# An antibody against a strand surface of an Entamoeba protein

A tyrosine, offering both an aromatic ring and a hydrogen-bonding hydroxyl, sits among aliphatic and basic residues on the strands of this target, a biotin protein ligase C-terminal domain-containing protein from Entamoeba. The binder is an antibody Fv, with residues numbered sequentially along each chain.

Target sequence: MEEGNVLGKIVKIQLIDNRCVVGTLEAVDHDGNLCIRHPYECRIIPPIKEGDKEIIDVVKMRSTVIPQGSWKSISIPNEQK

Starting design: VH: QVQLQESGPGLVKPSETLSLTCTVSGFSNNPYLTHWVRQAPGKGLEWLGVILLDVFTEYNTPFTSRLTISVDTSKNQFSLKLSSVTAADTAVYYCARDDDDDEVHWGQGTLVTVSS VL: EIVLTQSPDFQSVTPKEKVTITCRASQSIGSKLHWYQQKPDQSPKLLIKHASERVSGIPSRFSGSGSGTDFTLTINSLEAEDAATYYCQQYYNSQRTFGQGTKLEIK

Predicted starting complex, target first:
């Protein structure tokens, strides 16, 4: 996905690990790093006991830079559930 | 300046579905957590659940089988549906949204009475 | 689940006196705690964020302290308009649990 097509929009960024970031794509620098405004970090915490439901933990973060190579995909979260 | 306004029927019959809408003005290009909270007459505040866009939702455990929280971004609206209601679901229902600087904005609340 | 327990449930107080309300969390929540004031027929009003940061426009007689599991809201010189119910709320996780409330009345 081309990062420039979503510049200025709220995006969901799937990181290469078990996290995601939801925030506003403010800029993409010349190295391909993503500058995110008002990010929330979302984690899926695996269940401790078999049969338990996974826990989603959400933390508001300061504006951040996501390095090139640390993310898999970018999507636009805009559908009602 | 963000403003939240709850709306919906004030009276719901037992066993039916309570359905409310929270309309948000001053929509921003930033994501925010939006919560539903209720307060039975004379009782404390009870957190019901949270939504962040279509990315995730979470419900207070007693409500997981009856509660649905959703968002319609085209209408700047958040919805709450609570199925199989009883008199115990009579309460003032609030929507509340996190904001910058970890502050929280609340709607005015709307009373829903569950009665035959 | 994080449970918040407030003390006292109810207090009748004289104007100009110091009032202390406590909130105890069932696990450490760092400083991720808010204090709200709610008057009859009104929405909750945020007084203190991050355990100790007074929100803009809140009188200086209100202060918050604590971290971990034990938190305190203090009103140093109570005024008649402070008669209300006070709630603590954690935001350590997304669940936004509330304490049961503390009602203050004026003698």
């Amino acid at each position: 996905m081309e990062e420039g097509n979503v510049l200025g929009k709220i995006v969901k960024i799937q990181l290469i690990d078990n996290r995601c970031v939801v925030g506003t794509l403010e800029a993409v620098d010349h190295d391909g790093n993503l500058c995110i405004r008002h990010p929330y970090e979302c984690r899926i915490i695996p269940p401790i006991k078999e049969g338990d439901k996974e826990i989603i933990d959400v933390v508001k973060m300061r504006s951040t830079v996501i390095p090139q190579g640390s993310w898999k995909s970018i999507s636009i979260p805009n559908e009602q559930k | 300046q963000v403003q939240l306004q709850e709306s919906g029927p004030g009276l719901v019959k037992p066993s039916e579905t309570l359905s409310l809408t929270c309309t948000v003005s001053g929509f921003s290009n930033n994501p925010y957590l939006t919560h539903w909270v209720r307060q039975a007459p004379g009782k404390g505040l009870e957190w019901l659940g949270v939504i962040l866009l279509d990315v995730f939702t979470e419900y207070n455990t007693p409500f997981t089988s009856r509660l649905t929280i959703s968002v319609d971004t085209s209408k700047n609206q958040f919805s709450l549906k609570l199925s199989s209601v009883t008199a115990a679901d009579t309460a003032v229902y609030y929507c509340a949204r996190d904001d910058d600087d970890d502050e929280v904005h609340w709607g005015q609340g709307t009373l829903v009475t569950v009665s035959s | 689940e994080i449970v918040l327990t407030q003390s006292p449930d109810f207090q009748s107080v004289t104007p100009k006196e110091k009032v202390t309300i406590t909130c105890r969390a069932s696990q450490s929540i760092g400083s991720k705690l808010h204090w709200y004031q709610q008057k009859p027929d009104q929405s909750p009003k945020l007084l203190i964020k991050h355990a100790s940061e007074r929100v803009s426009g809140i009188p200086s007689r209100f202060s918050g302290s604590g971290s971990g599991t034990d938190f305190t809201l203090t009103i140093n010189s109570l005024e008649a308009e402070d008669a209300a119910t006070y709630y603590c709320q954690q935001y350590y996780n997304s669940q936004r649990t509330f304490g049961q409330g503390t009602k203050l009345e004026i003698k």

At the start, the first heavy-chain loop, CDR-H1, lies across target I10, V22, T24, R37, H38 and the tyrosine, Y40. CDR-H2 also meets Y40 and reaches target I56, V58 and P77, while CDR-H3 hydrogen-bonds to H38. Each trial edits the current lead, the best design so far. All structures and outcomes are computed, and none is confirmed by experiment.

## The Y40 patch and the light chain

Trial 1, heavy S28->M/L52->I, ranks worse than the start. Position 28 in CDR-H1 only grazes target I10 with either side chain. In CDR-H2, leucine 52 rests against target V22 and Y40, whereas isoleucine keeps only Y40, and heavy L33 loses its backbone hydrogen bond to Y40. Branching nearer the backbone may fit poorly here, though the edits are not separated.

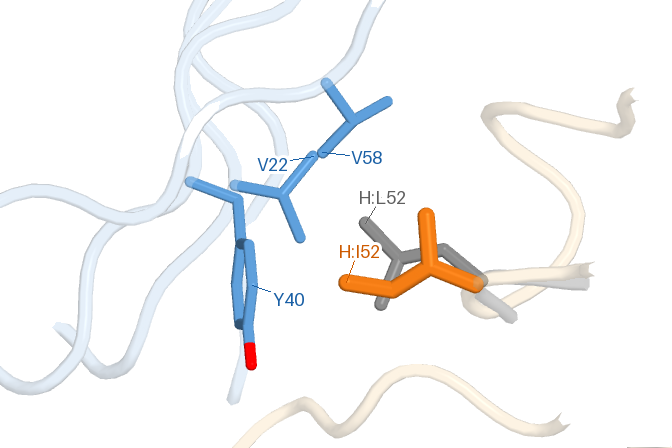
Heavy L52->I, with the old side chain gray, the new one orange, and target V22, Y40 and V58 blue. In every panel, a dashed line is a polar contact in that particular model; the text follows the consensus of the predictions, so the two can differ.

In trial 2, light Y91->V in CDR-L3 ranks better and becomes the current lead. Neither residue holds a steady contact with the target. Elsewhere, heavy L52 gains target V58, and heavy F56 gains target I55 and D57. The effect seems indirect, perhaps because a smaller side chain lets the heavy loops settle differently.

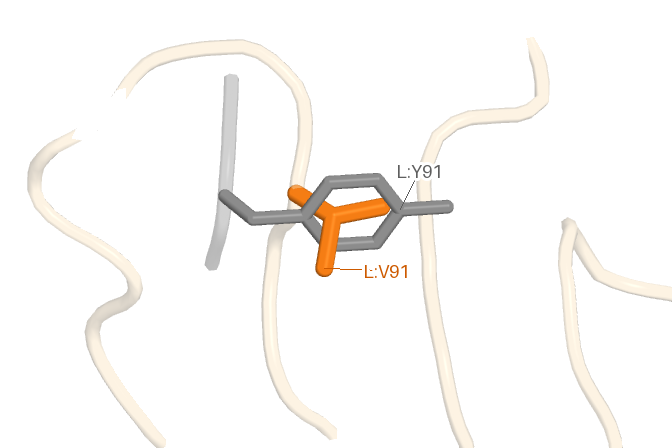
Light Y91->V, with no target residue near enough to be drawn.

## The contacts of CDR-H1 and CDR-H3

Heavy P31->M, in trial 3, is predicted to weaken binding greatly. This CDR-H1 proline nestles against target I10, V22, G23 and Y40, and its backbone hydrogen-bonds to H38. Methionine loses G23 and that bond, while heavy L33 and L52 let go of target V58. A long side chain probably pushes the loop out of a close fit.

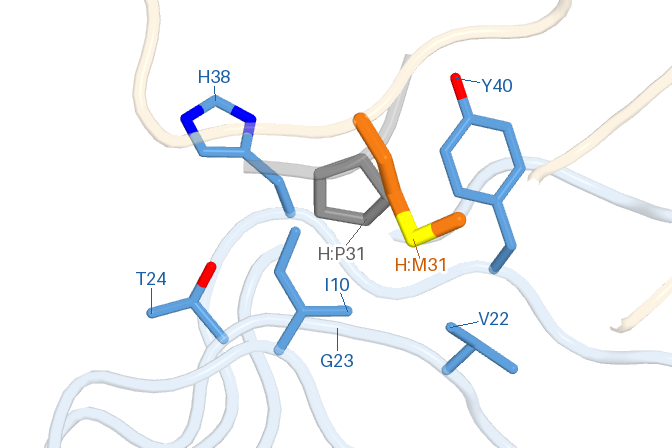
Heavy P31->M among target I10, V22, G23, H38 and Y40.

Trial 4, heavy D102->G in CDR-H3, ranks about the same and is not kept. Glycine gives up the aspartate's salt bridge to target K60, and heavy T73 in the framework loses a hydrogen bond to target N78. Both appear dispensable, as polar contacts often are when water can replace them.

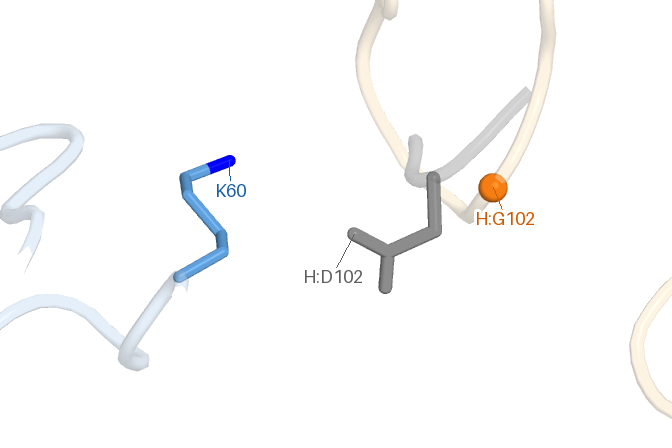
Heavy D102->G beside target K60.

For heavy N29->S in CDR-H1, trial 5, the predicted effect is negative. Serine preserves the backbone hydrogen bond to target T24 but lacks the asparagine's bond to the backbone of target G8. Heavy L33 and L52 also lose target V58, so the cost may lie in how the whole loop sits.

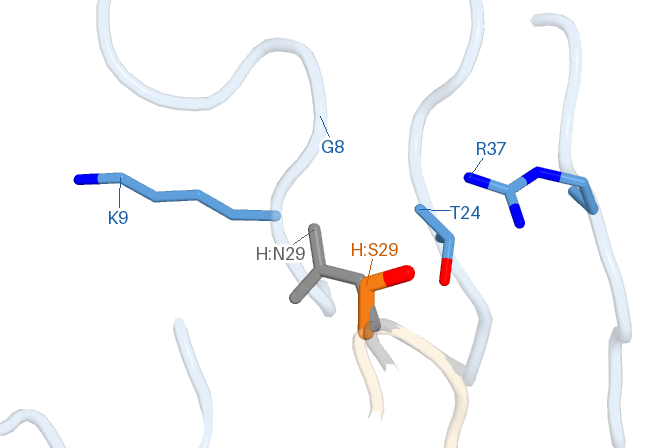
Heavy N29->S near target G8, K9, T24 and R37.

## The nonpolar face of CDR-H2

With heavy F56->N, trial 6 is far less likely to bind, by the model. Phenylalanine lies along target I55, I56, D57 and V58, while asparagine reaches only I56 and V58. Heavy L33 also loses its bond to target Y40, and heavy L52 its contact with V58. A small amide seems unable to cover this largely nonpolar stretch as a ring does.

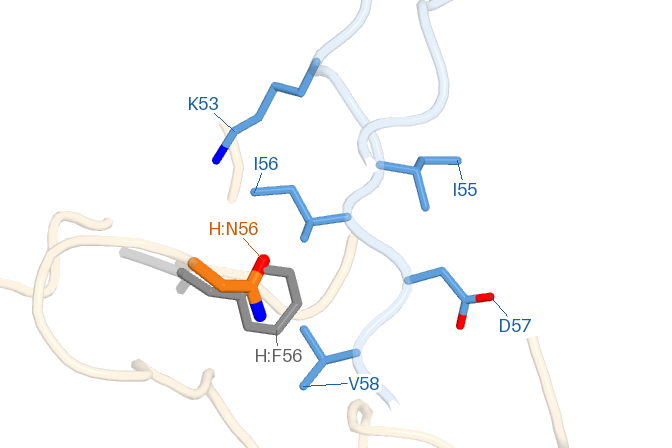
Heavy F56->N against target I55, I56, D57 and V58.

Trial 7 combines heavy L33->V/L53->W and ranks far worse. In CDR-H1, the shorter valine still touches target Y40 but loses the backbone bond to it and the contact with V58. Tryptophan 53 keeps target P77 and adds I10, yet heavy P31 leaves Y40 and heavy F56 leaves target I55 and D57. The new contacts apparently fail to offset the losses, and either edit could be responsible.

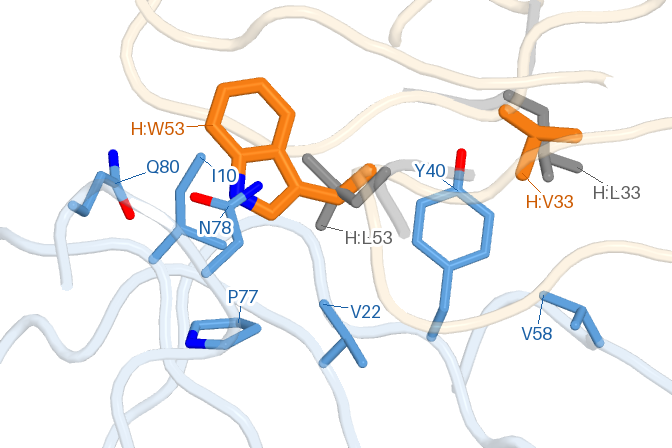
Heavy L33->V/L53->W with target I10, V22, Y40, V58 and P77.

The predicted effect of heavy L52->N, trial 8, is strongly negative. Leucine spans target Y40 and V58, but the asparagine variant cannot be placed on the target with confidence, so its contacts are unknown. Asparagine is similar in size, which suggests that polarity is the difficulty: burying an amide costs it its bonds to water.

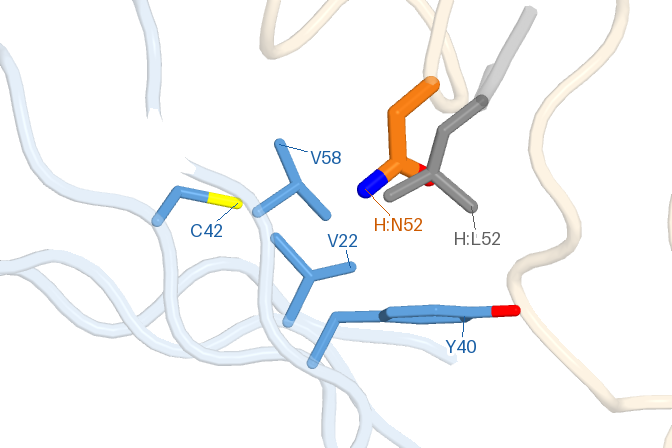
Heavy L52->N with target V22, Y40, C42 and V58.

## CDR-H1 from target I10 to Y40

In trial 9, heavy P31->A is predicted to strengthen binding, and it joins light V91 in the current lead. Alanine retains target I10 and the backbone bond to H38 while giving up V22, G23 and Y40. Heavy L52 picks up V22. Read alongside methionine, this suggests that the position suits a small residue and has no need of proline's rigidity.

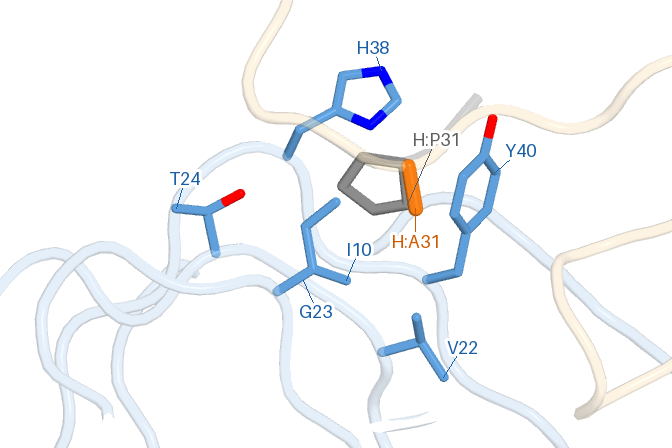
Heavy P31->A among target I10, V22, G23, H38 and Y40.

Trial 10, heavy N30->D/light V91->L, leaves the ranking essentially unchanged, and neither edit is kept. Asparagine 30 hydrogen-bonds to target T24 and R37; aspartate bonds to T24 and H38 and forms a salt bridge with R37. Light 91 still has no steady target contact, and the bridge from heavy D102 to target K60 disappears. In this pairing, the new charge brings no evident gain.

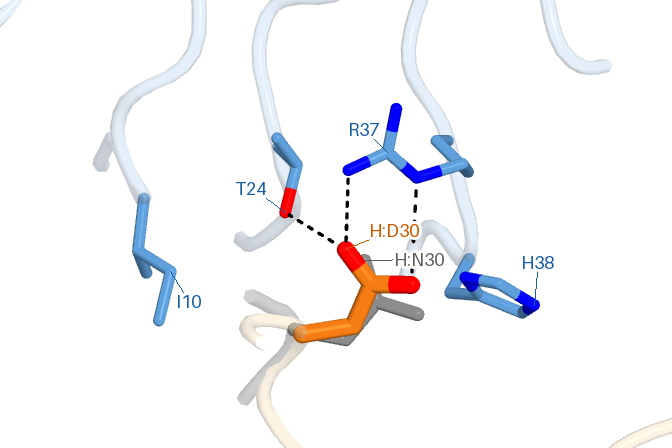
Heavy N30->D near target I10, T24, R37 and H38.

Heavy L33->Y makes trial 11 less likely to bind, by the model. Tyrosine keeps leucine's contacts with target Y40 and V58 but loses the backbone bond to Y40, and heavy A31 trades target I10 for Y40. The larger ring may displace the loop.

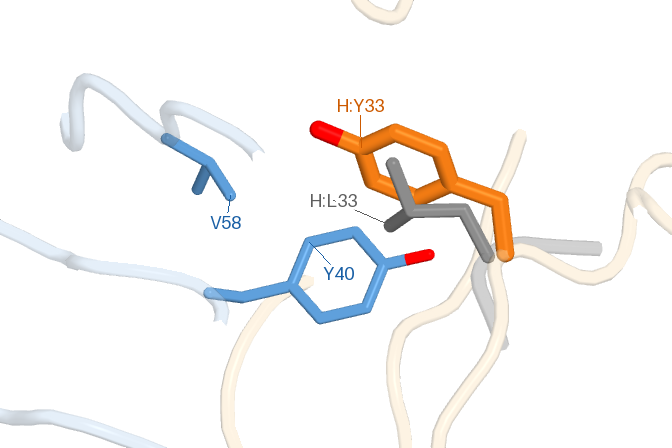
Heavy L33->Y beside target Y40 and V58.

Trial 12, heavy Y32->H/E58->N, ranks better, and both edits enter the current lead. Tyrosine 32 leans on target H38, whereas histidine only brushes Y40. In CDR-H2, position 58 goes from no steady contact to a faint one with target I56. Heavy A31 gains Y40 and heavy L53 gains target I10, but heavy N29 and L33 lose their backbone bonds to the target, and L33 leaves V58. These contacts do not clearly explain the improvement, and neither edit can be credited alone.

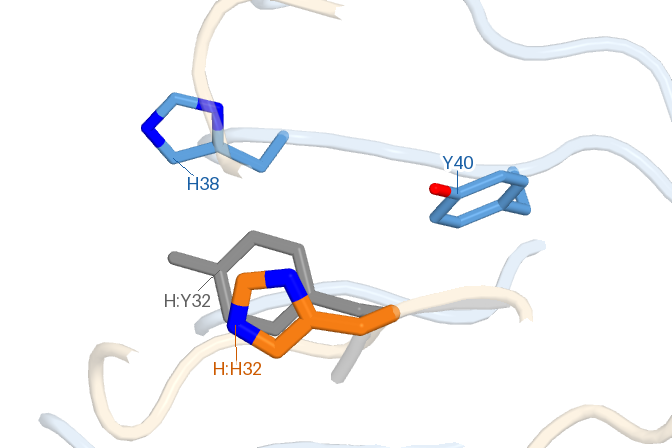
Heavy Y32->H beside target H38 and Y40.

In trial 13, heavy N29->V is predicted to weaken binding sharply. Asparagine now only skims target I10 and T24. Valine restores the backbone bond to T24, while heavy L53 loses I10, changes that hardly explain so large a drop. Since serine also ranks worse, asparagine may support a loop shape that the others adopt less easily.

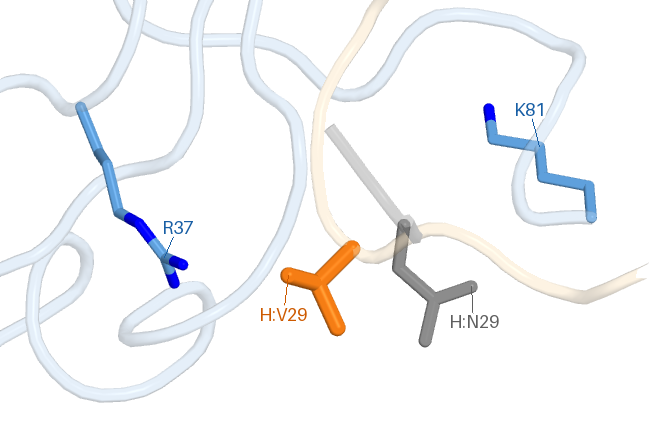
Heavy N29->V with target R37 and K81.

## The strand surface around R37 and Y40

Trial 14, heavy N30->E/L52->V, ranks far worse. Glutamate 30 keeps target H38 and forms a salt bridge with R37, but loses the bond to T24. Valine 52 meets target V58 in place of Y40. The binder shifts, with heavy A31 leaving target I10 and Y40, and heavy F56 moving onto target C20, V22 and C42. This trial cannot divide the cost between the edits.

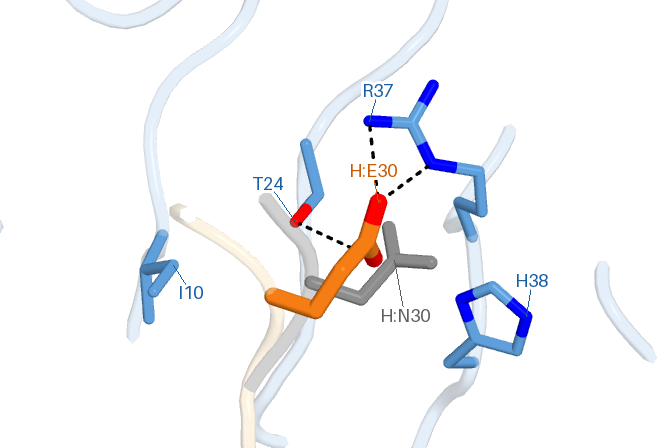
Heavy N30->E near target I10, T24, R37 and H38.

Heavy L52->V alone, in trial 15, has a strongly negative predicted effect. Valine loses target Y40 and makes only glancing contact with V22 and V58, while heavy A31 and L53 both lose target I10. This edit could therefore account for the previous drop without the glutamate. Across the variants at 52, leucine's reach, shape and nonpolar character all appear to matter.

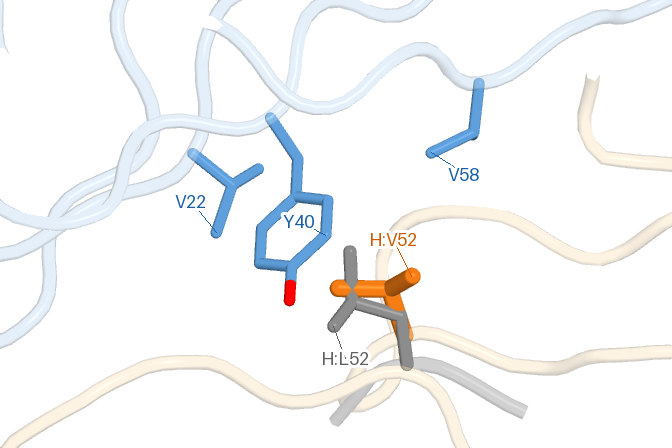
Heavy L52->V with target V22, Y40 and V58.

## The whole interface

The best design is the lead from trial 12, carrying heavy P31->A/Y32->H/E58->N and light Y91->V. It ranks far better than the start, and its interface is predicted with confidence.

Final design: VH: QVQLQESGPGLVKPSETLSLTCTVSGFSNNAHLTHWVRQAPGKGLEWLGVILLDVFTNYNTPFTSRLTISVDTSKNQFSLKLSSVTAADTAVYYCARDDDDDEVHWGQGTLVTVSS VL: EIVLTQSPDFQSVTPKEKVTITCRASQSIGSKLHWYQQKPDQSPKLLIKHASERVSGIPSRFSGSGSGTDFTLTINSLEAEDAATYYCQQVYNSQRTFGQGTKLEIK

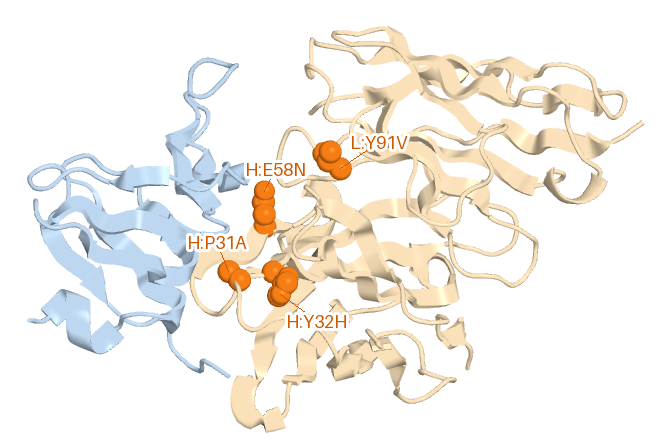
The final complex, with the target pale blue, the binder pale orange and the side chains that differ from the start as orange spheres.

CDR-H1 and CDR-H2 carry most of the modelled interface. Heavy A31, L33 and L52 surround target Y40, heavy L53 and V55 meet target P77, and heavy F56 covers target I56 to V58. Heavy N30 hydrogen-bonds to target T24 and H38, heavy D54 to target N78, and light S94 to target D57.

On the heavy chain, the predictions favor a small residue at 31, leucine at 52, a broad nonpolar ring at 56, asparagine at 29, and leucine over tyrosine at 33. Histidine 32 and asparagine 58 are supported only as a pair. At light 91, they favor valine over tyrosine despite the lack of direct contact. They show little reward for salt bridges to target R37 or K60, and they disfavor added bulk at heavy 31 or 33, a shortened side chain at 52, and small polar residues at 52 or 56.